# Reworking a minibinder for a Sphingomonadales nucleotidyltransferase family protein

A leucine sits on a loop of this target, offering a greasy side chain next to a run of three prolines. The target is a nucleotidyltransferase family protein from Sphingomonadales, and its intended partner is a 78-residue minibinder. Every structure here is a model, and every binding outcome is predicted rather than measured.

The target sequence: MARTALTSAETVGAIVLAAGRSTRMGQPNKLLVDLCGAPVITRTVDALIAAGLPPPLVIVGHMASSVRAALDGRLVQFADVPDYADGMSRTLIAGLAAAPNHWRAALIVLGDMPTVTAATLAEIARAADADNRVVVPTQGGRRGNPVAWGRAHWPRLGALTGDRGARTLLDDTNFIEVATSDGGIHVDVDTSAALAALRRTYSSS

The starting binder: MNQFNPGSEKDKQKALRILLRRMVRVSGGKSAEEIIRLIEDYFKEPSNPFIARFEAKISWVISHFGLTEEEFLRDLAK

That leucine is the target's Leu75, and the binder's N-terminal loop and first helix initially rest against it. The binder's third helix lies along target Ile49, Pro54 and Pro55. Each mutant is made from the running best, which begins as the starting binder, and is compared with it.

## Glu40Arg

What happens when a charge in the binder's second helix is reversed? Glu40Arg comes out far behind in the prediction and is dropped. The glutamate has no lasting contact with the target, yet with arginine the model cannot place the binder reliably. The contacts do not explain this, though a disturbed charge balance within the binder is possible.

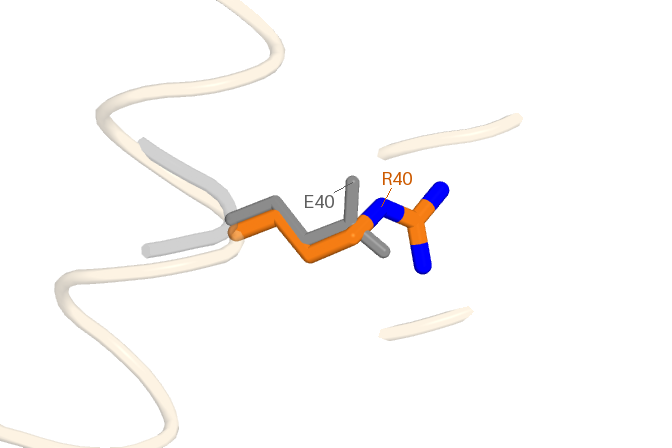
Glu40Arg, with no target residue near enough to draw; in the close-ups, old side chains are gray, new ones orange and target residues blue. Here and below, any dashes link polar atoms that lie close in one sampled model; the text goes by what most predictions agree on, which may be fewer bonds.

## Phe43Val/Trp60Met

How does the binder fare with two aromatics replaced? Phe43Val/Trp60Met is expected to hurt badly. Trp60, in the third helix, lies against target Pro55 and Gln77, while Phe43, in the second, has no regular target partner. The mutant finds no dependable binding position. Flexible methionine may be a poor stand-in for a flat ring against proline, but valine could also weaken the binder's own packing.

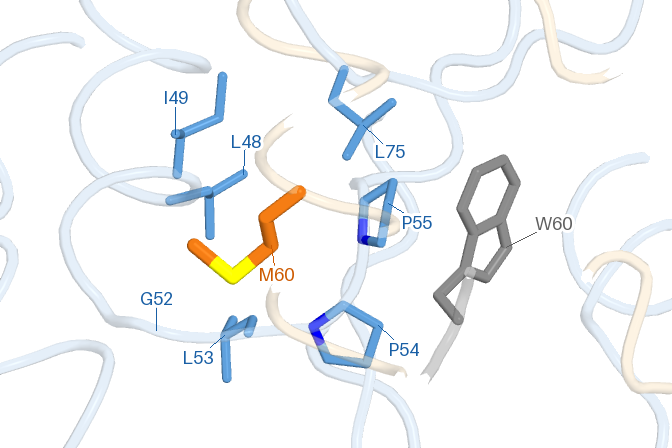
Trp60Met overlaid on the earlier pose, near target Ile49, Pro54, Pro55 and Leu75.

## Phe4Tyr

What does one added hydroxyl do in the N-terminal loop? The prediction puts Phe4Tyr far behind. Phenylalanine rests on target Leu75, and with tyrosine the placement of the whole binder becomes uncertain. A hydroxyl is costly to bury without a hydrogen-bond partner, so this spot may call for a purely nonpolar ring.

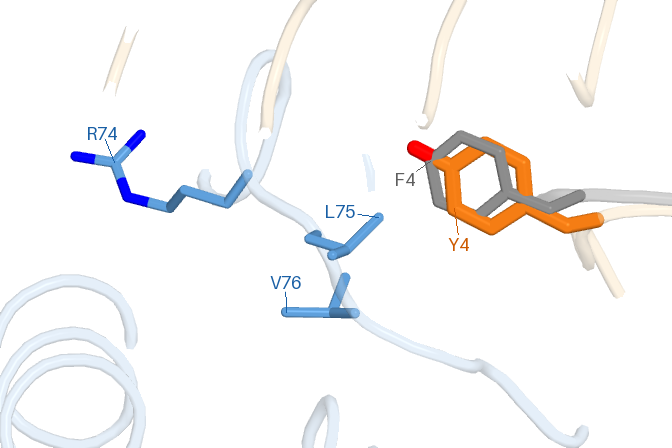
Phe4Tyr overlaid on the earlier pose, beside target Arg74, Leu75 and Val76.

## Glu55Val

How does valine do in place of a third-helix glutamate? Glu55Val comes out behind in the prediction. Glu55 has no consistent target contact at this stage, so no lost interaction accounts for the mutant's uncertain docking. Valine branches close to the backbone and tends to suit helices poorly, which may be the cost.

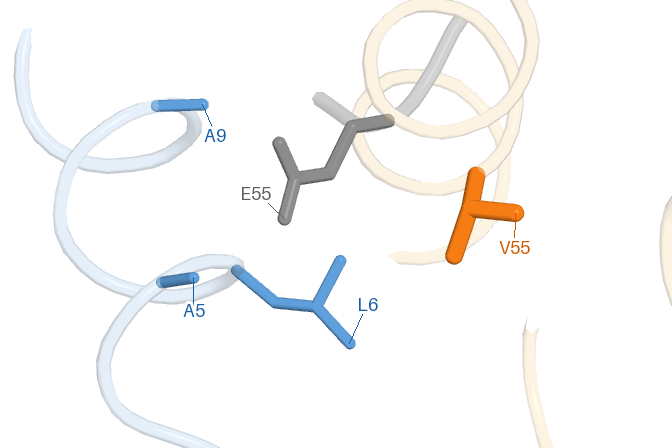
Glu55Val overlaid on the earlier pose, near target Ala5, Leu6 and Ala9.

## Ala15Phe/Val61Gln

What comes of a larger side chain in the first helix and a more polar one in the third? Ala15Phe/Val61Gln is expected to hurt greatly. Both original residues just graze target Leu75, and the mutant has no trustworthy docked arrangement. Phenylalanine might crowd the area, or glutamine might bring an unsatisfied amide into it; the pair cannot tell us which.

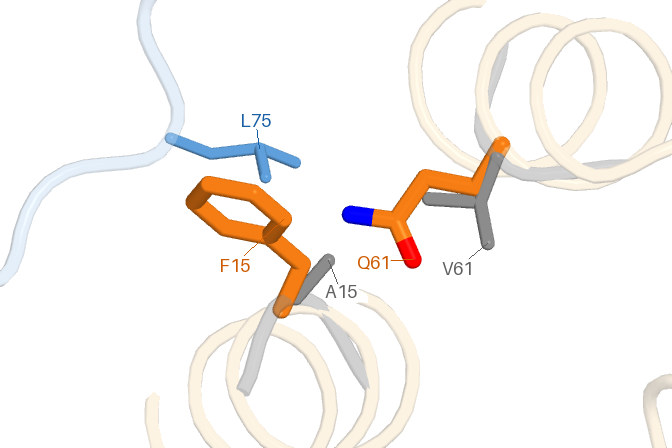
Ala15Phe/Val61Gln overlaid on the earlier pose, with target Leu75.

## Lys57Phe/Ser59Arg

How do two bulkier residues fare in the third helix? Lys57Phe/Ser59Arg falls far behind in the prediction. Lys57 leans on target Ile49 and hydrogen-bonds to the backbone of Ile49 and Leu53, while Ser59 hydrogen-bonds to target Glu10. The mutant cannot be placed with any certainty. Phenylalanine has no side-chain donor for those backbone bonds, and arginine may be too long for the serine's spot, despite the acid nearby.

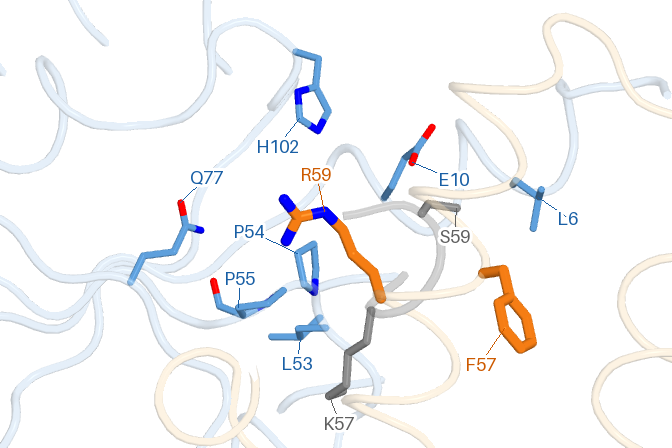
Lys57Phe/Ser59Arg overlaid on the earlier pose, with target residues including Glu10, Leu53, Pro54 and Pro55.

## Lys57Arg

What if position 57 trades one positive side chain for another? Lys57Arg comes out ahead in the prediction and becomes the running best. Arginine keeps the contact with target Ile49 and the hydrogen bond to its backbone. In this model it gives up the Leu53 bond and reaches Pro55. Its broad, flat tip plausibly covers more of this surface while still donating to a backbone carbonyl.

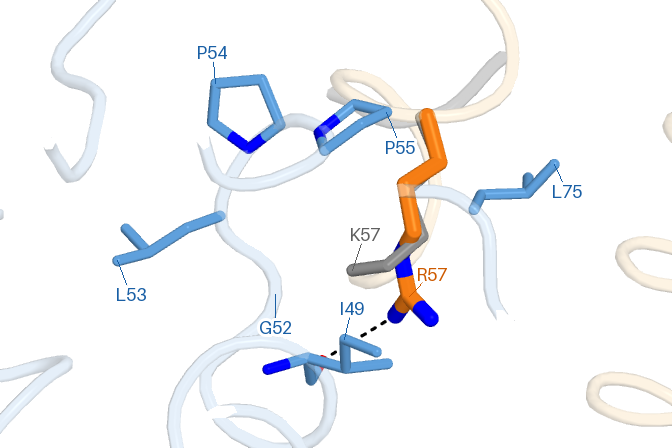
Lys57Arg, with target Ile49, Leu53, Pro55 and Leu75 among the residues drawn.

## Pro46Ile/Glu69Ser

What follows from changing a loop proline and a fourth-helix acid together? Pro46Ile/Glu69Ser is expected to hurt substantially. Glu69 forms a salt bridge with target Arg3, which neutral serine cannot reproduce. Pro46 has no persistent target contact here but may stiffen its loop. Either change could explain why the model no longer settles on a binding position.

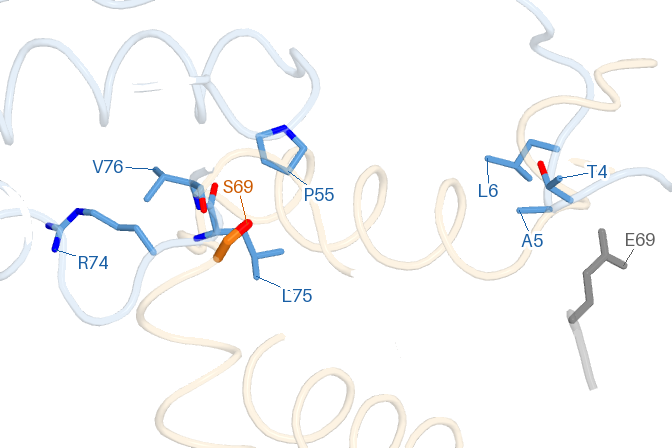
Glu69Ser overlaid on the earlier pose, with target residues including Thr4, Ala5 and Leu6.

## Ala15Ser

How does serine compare with alanine in the first helix? Ala15Ser lands far behind in the prediction. The alanine only brushes target Leu75, yet adding a hydroxyl leaves the docking unresolved. Serine is more polar and less favorable in a helix, so the position may need a small, nonpolar residue.

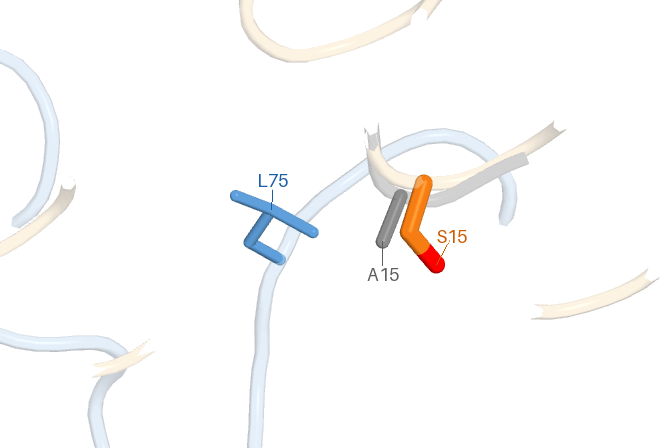
Ala15Ser overlaid on the earlier pose, next to target Leu75.

## Ala15Val/Glu69Asp

What about two chemically conservative substitutions? Ala15Val/Glu69Asp is also expected to hurt heavily, and no reliable complex emerges. Valine adds bulk where alanine skims target Leu75, and the shorter aspartate may struggle to reach target Arg3. Neither can be blamed alone, although phenylalanine, serine and valine at position 15 have now all appeared in unfavorable mutants.

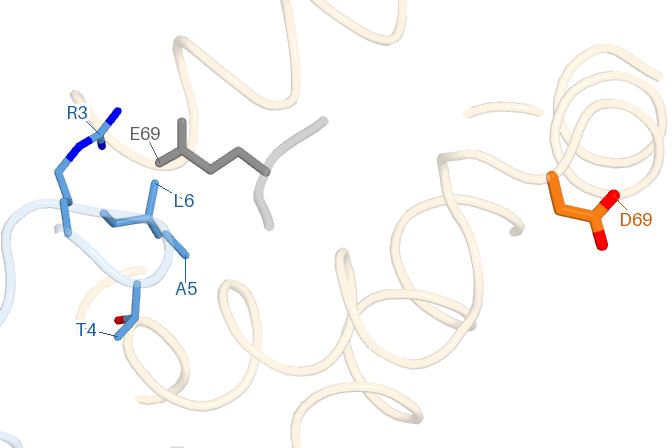
Glu69Asp overlaid on the earlier pose, near target Arg3, Thr4, Ala5 and Leu6.

## Arg22Tyr

What does an aromatic ring do in place of a first-helix arginine? Arg22Tyr comes out far ahead in the prediction and joins Arg57 in the running best. Both the old and new side chains lie against target Ile49, so the partner is unchanged. A rigid ring probably makes a better cover for isoleucine than a flexible, charged chain.

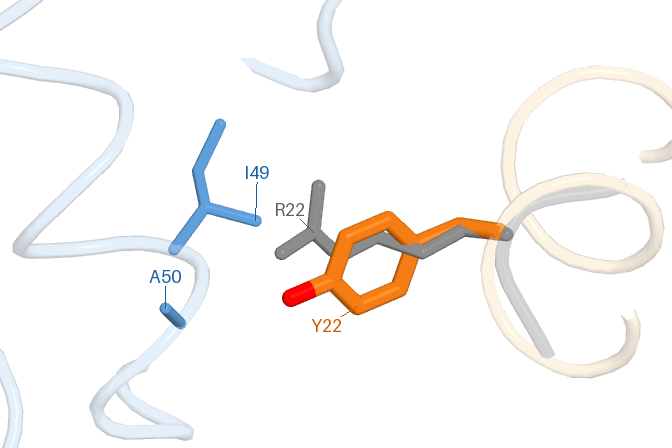
Arg22Tyr beside target Ile49 and Ala50.

## Ile18Gln/Leu19Arg

How does the first helix respond to two polar residues? The prediction places Ile18Gln/Leu19Arg far behind. Ile18 sits against target Gly73, Arg74 and Leu75, and Leu19 lightly touches Leu75. With both replaced, the binder has no convincing position on the target. The likely cost is lost nonpolar surface, either against that loop or within the binder.

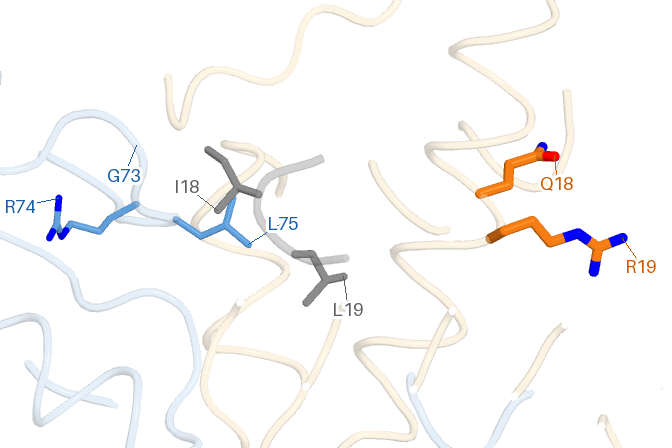
Ile18Gln/Leu19Arg overlaid on the earlier pose, along target Gly73, Arg74 and Leu75.

## Ile18Leu/Tyr22Gln

What happens with an isomer at position 18 and an amide at 22? Ile18Leu/Tyr22Gln is expected to hurt considerably. Leucine still meets target Gly73 and Leu75 but no longer Arg74, and binder Lys14 loses its salt bridge with target Asp72. Glutamine still reaches target Ile49, without a ring to lay over it. That fits the earlier preference for tyrosine, though the leucine may share responsibility.

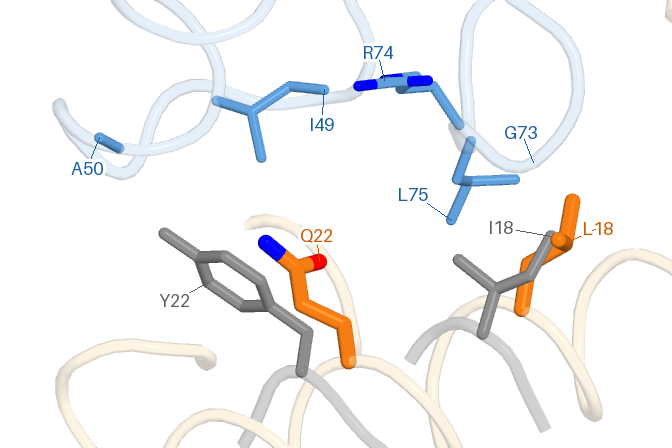
Ile18Leu/Tyr22Gln, with target Ile49, Ala50, Gly73, Arg74 and Leu75.

## Gln13Arg

What is the effect of an extra positive charge in the first helix? Gln13Arg comes out about level in the prediction and is not kept. Neither side chain holds a contact with the target, which suggests that this position lies outside the interface.

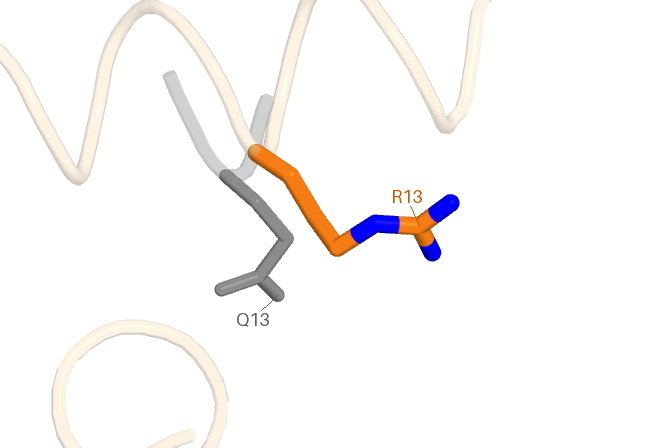
Gln13Arg, with no target residue close enough to appear.

## Glu55Ala/Arg57Gln

How does the third helix fare with an acid and a base both made neutral? Glu55Ala/Arg57Gln is expected to help, and it becomes the running best, with Tyr22 retained.

In the model it is compared with, Glu55 touches target Leu6, and helix-friendly alanine keeps that contact. Arg57 there rests on target Ile49 and bonds to the backbone of Ile49 and Leu53. Gln57 instead nestles against Pro54, Pro55 and Leu75 and hydrogen-bonds to the Leu75 backbone. A neutral amide may be easier to bury among these nonpolar residues than a charge.

The binder also shifts. Its Tyr22 gains a hydrogen bond to target Asp46 and a contact with Arg74. Less favorably, binder Arg25 comes close to the like-charged Arg74, and binder Lys14 loses its salt bridge to Asp72. The predicted gain belongs to the pair, since neither substitution is tested alone.

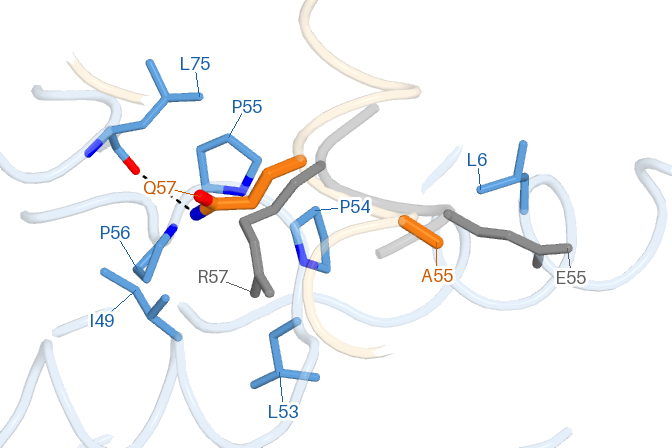
Glu55Ala/Arg57Gln, with target residues including Leu6, Ile49, Pro54, Pro55 and Leu75.

## Gln57Met/Ser59Gln

What do methionine at 57 and glutamine at 59 bring? Gln57Met/Ser59Gln comes out behind in the prediction. Methionine touches target Ile49, Pro55 and Leu75 but loses Pro54 and the Leu75 backbone bond. Position 59 moves from target Glu10 to Leu6. Binder Tyr22 also lets go of Asp46 and Arg74, while Arg25 moves away from Arg74. The lost hydrogen bonds may outweigh that relief from repulsion, though the two substitutions cannot be separated.

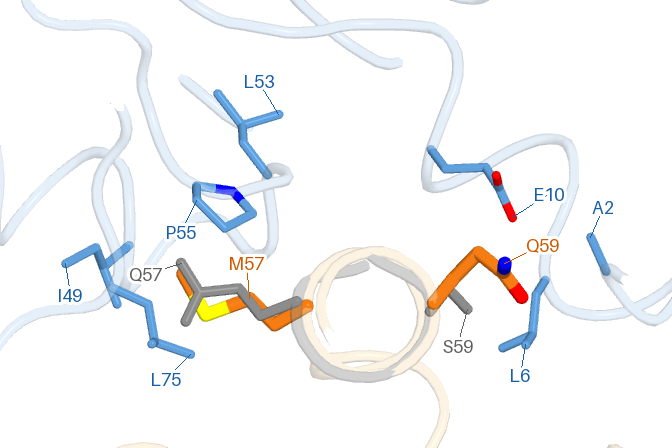
Gln57Met/Ser59Gln, with target residues including Leu6, Glu10, Ile49, Pro55 and Leu75.

## Ile18Val

What does trimming one carbon from position 18 do? Ile18Val is expected to make little difference, so isoleucine stays. Valine keeps the contacts with target Gly73, Arg74 and Leu75, although binder Ser59 slips away from target Glu10. Unlike leucine, valine shares isoleucine's branch near the backbone, which may be the feature that fits this loop.

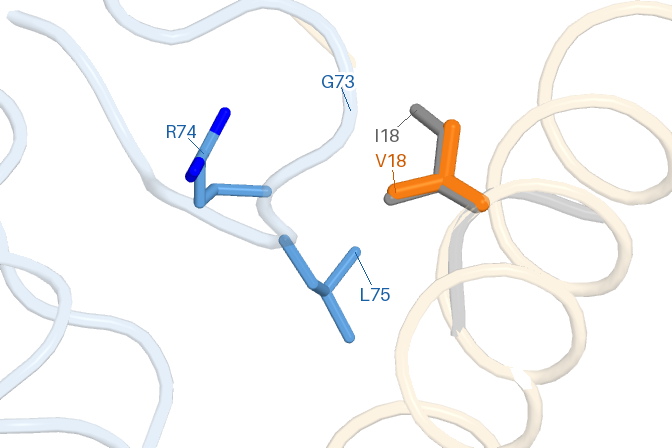
Ile18Val against target Gly73, Arg74 and Leu75.

## Ala56Ile

How does a larger nonpolar residue fare at position 56 in the third helix? Ala56Ile ends up far behind in the prediction. Both side chains touch target Pro54, so the bulk gains no new partner, and binder Ser59 loses target Glu10. Ile18Val loses that same contact without a clear penalty, making crowding or poorer helix formation a likelier cause.

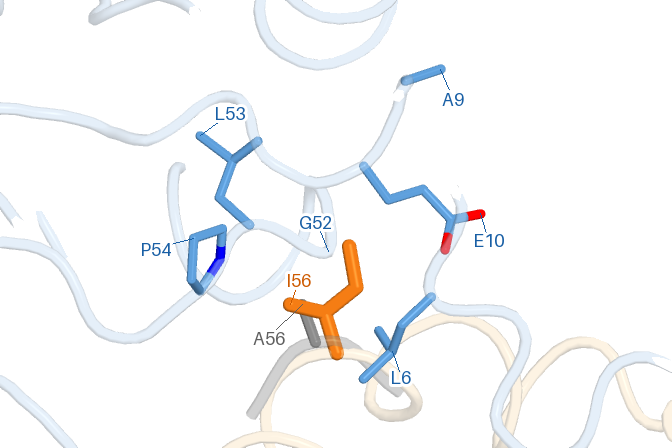
Ala56Ile, with target residues including Leu6, Ala9, Glu10 and Pro54.

## What this target wants from a binder

The best design carries Arg22Tyr/Glu55Ala/Lys57Gln relative to the start. It comes out far ahead of the starting binder in the prediction, and the model places its interface with confidence.

Its sequence: MNQFNPGSEKDKQKALRILLRYMVRVSGGKSAEEIIRLIEDYFKEPSNPFIARFAAQISWVISHFGLTEEEFLRDLAK

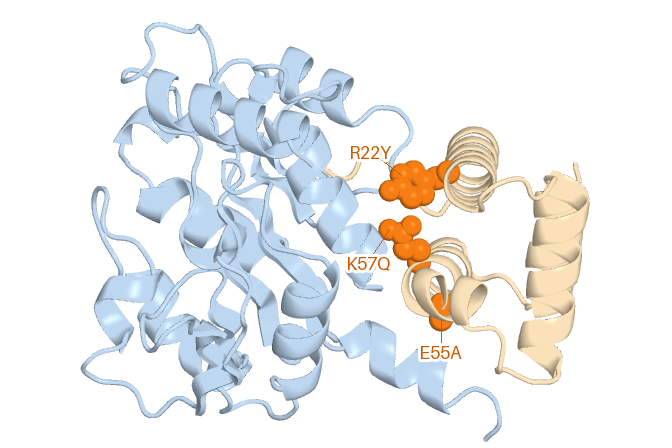
The final complex, with the target in pale blue, the binder in pale orange and the side chains that differ from the start as orange spheres.

The predictions favor a nonpolar surround for target Leu75: phenylalanine at binder position 4, isoleucine or valine at 18, and tryptophan at 60, which also covers Pro55 and Gln77. Target Ile49 is met by binder Phe54 and Tyr22. That tyrosine gives the largest predicted gain from a single substitution, and in the final pose it also hydrogen-bonds to target Asp46.

At position 57, the favored side chains can hydrogen-bond to the target's backbone, with arginine ahead of lysine and glutamine best when paired with Ala55. Alanine is favored at 15 and 56. Binder Ser59 beside target Glu10 and binder Glu69 opposite target Arg3 are worth keeping, although they, like Trp60, are only ever changed in pairs.

The predictions argue against an added hydroxyl at binder position 4 or 15, a bulky branch at 56, valine at 55, and polar replacements for Ile18 and Leu19 together. They also disfavor arginine at 40, so even a position with no target contact is not necessarily free to change.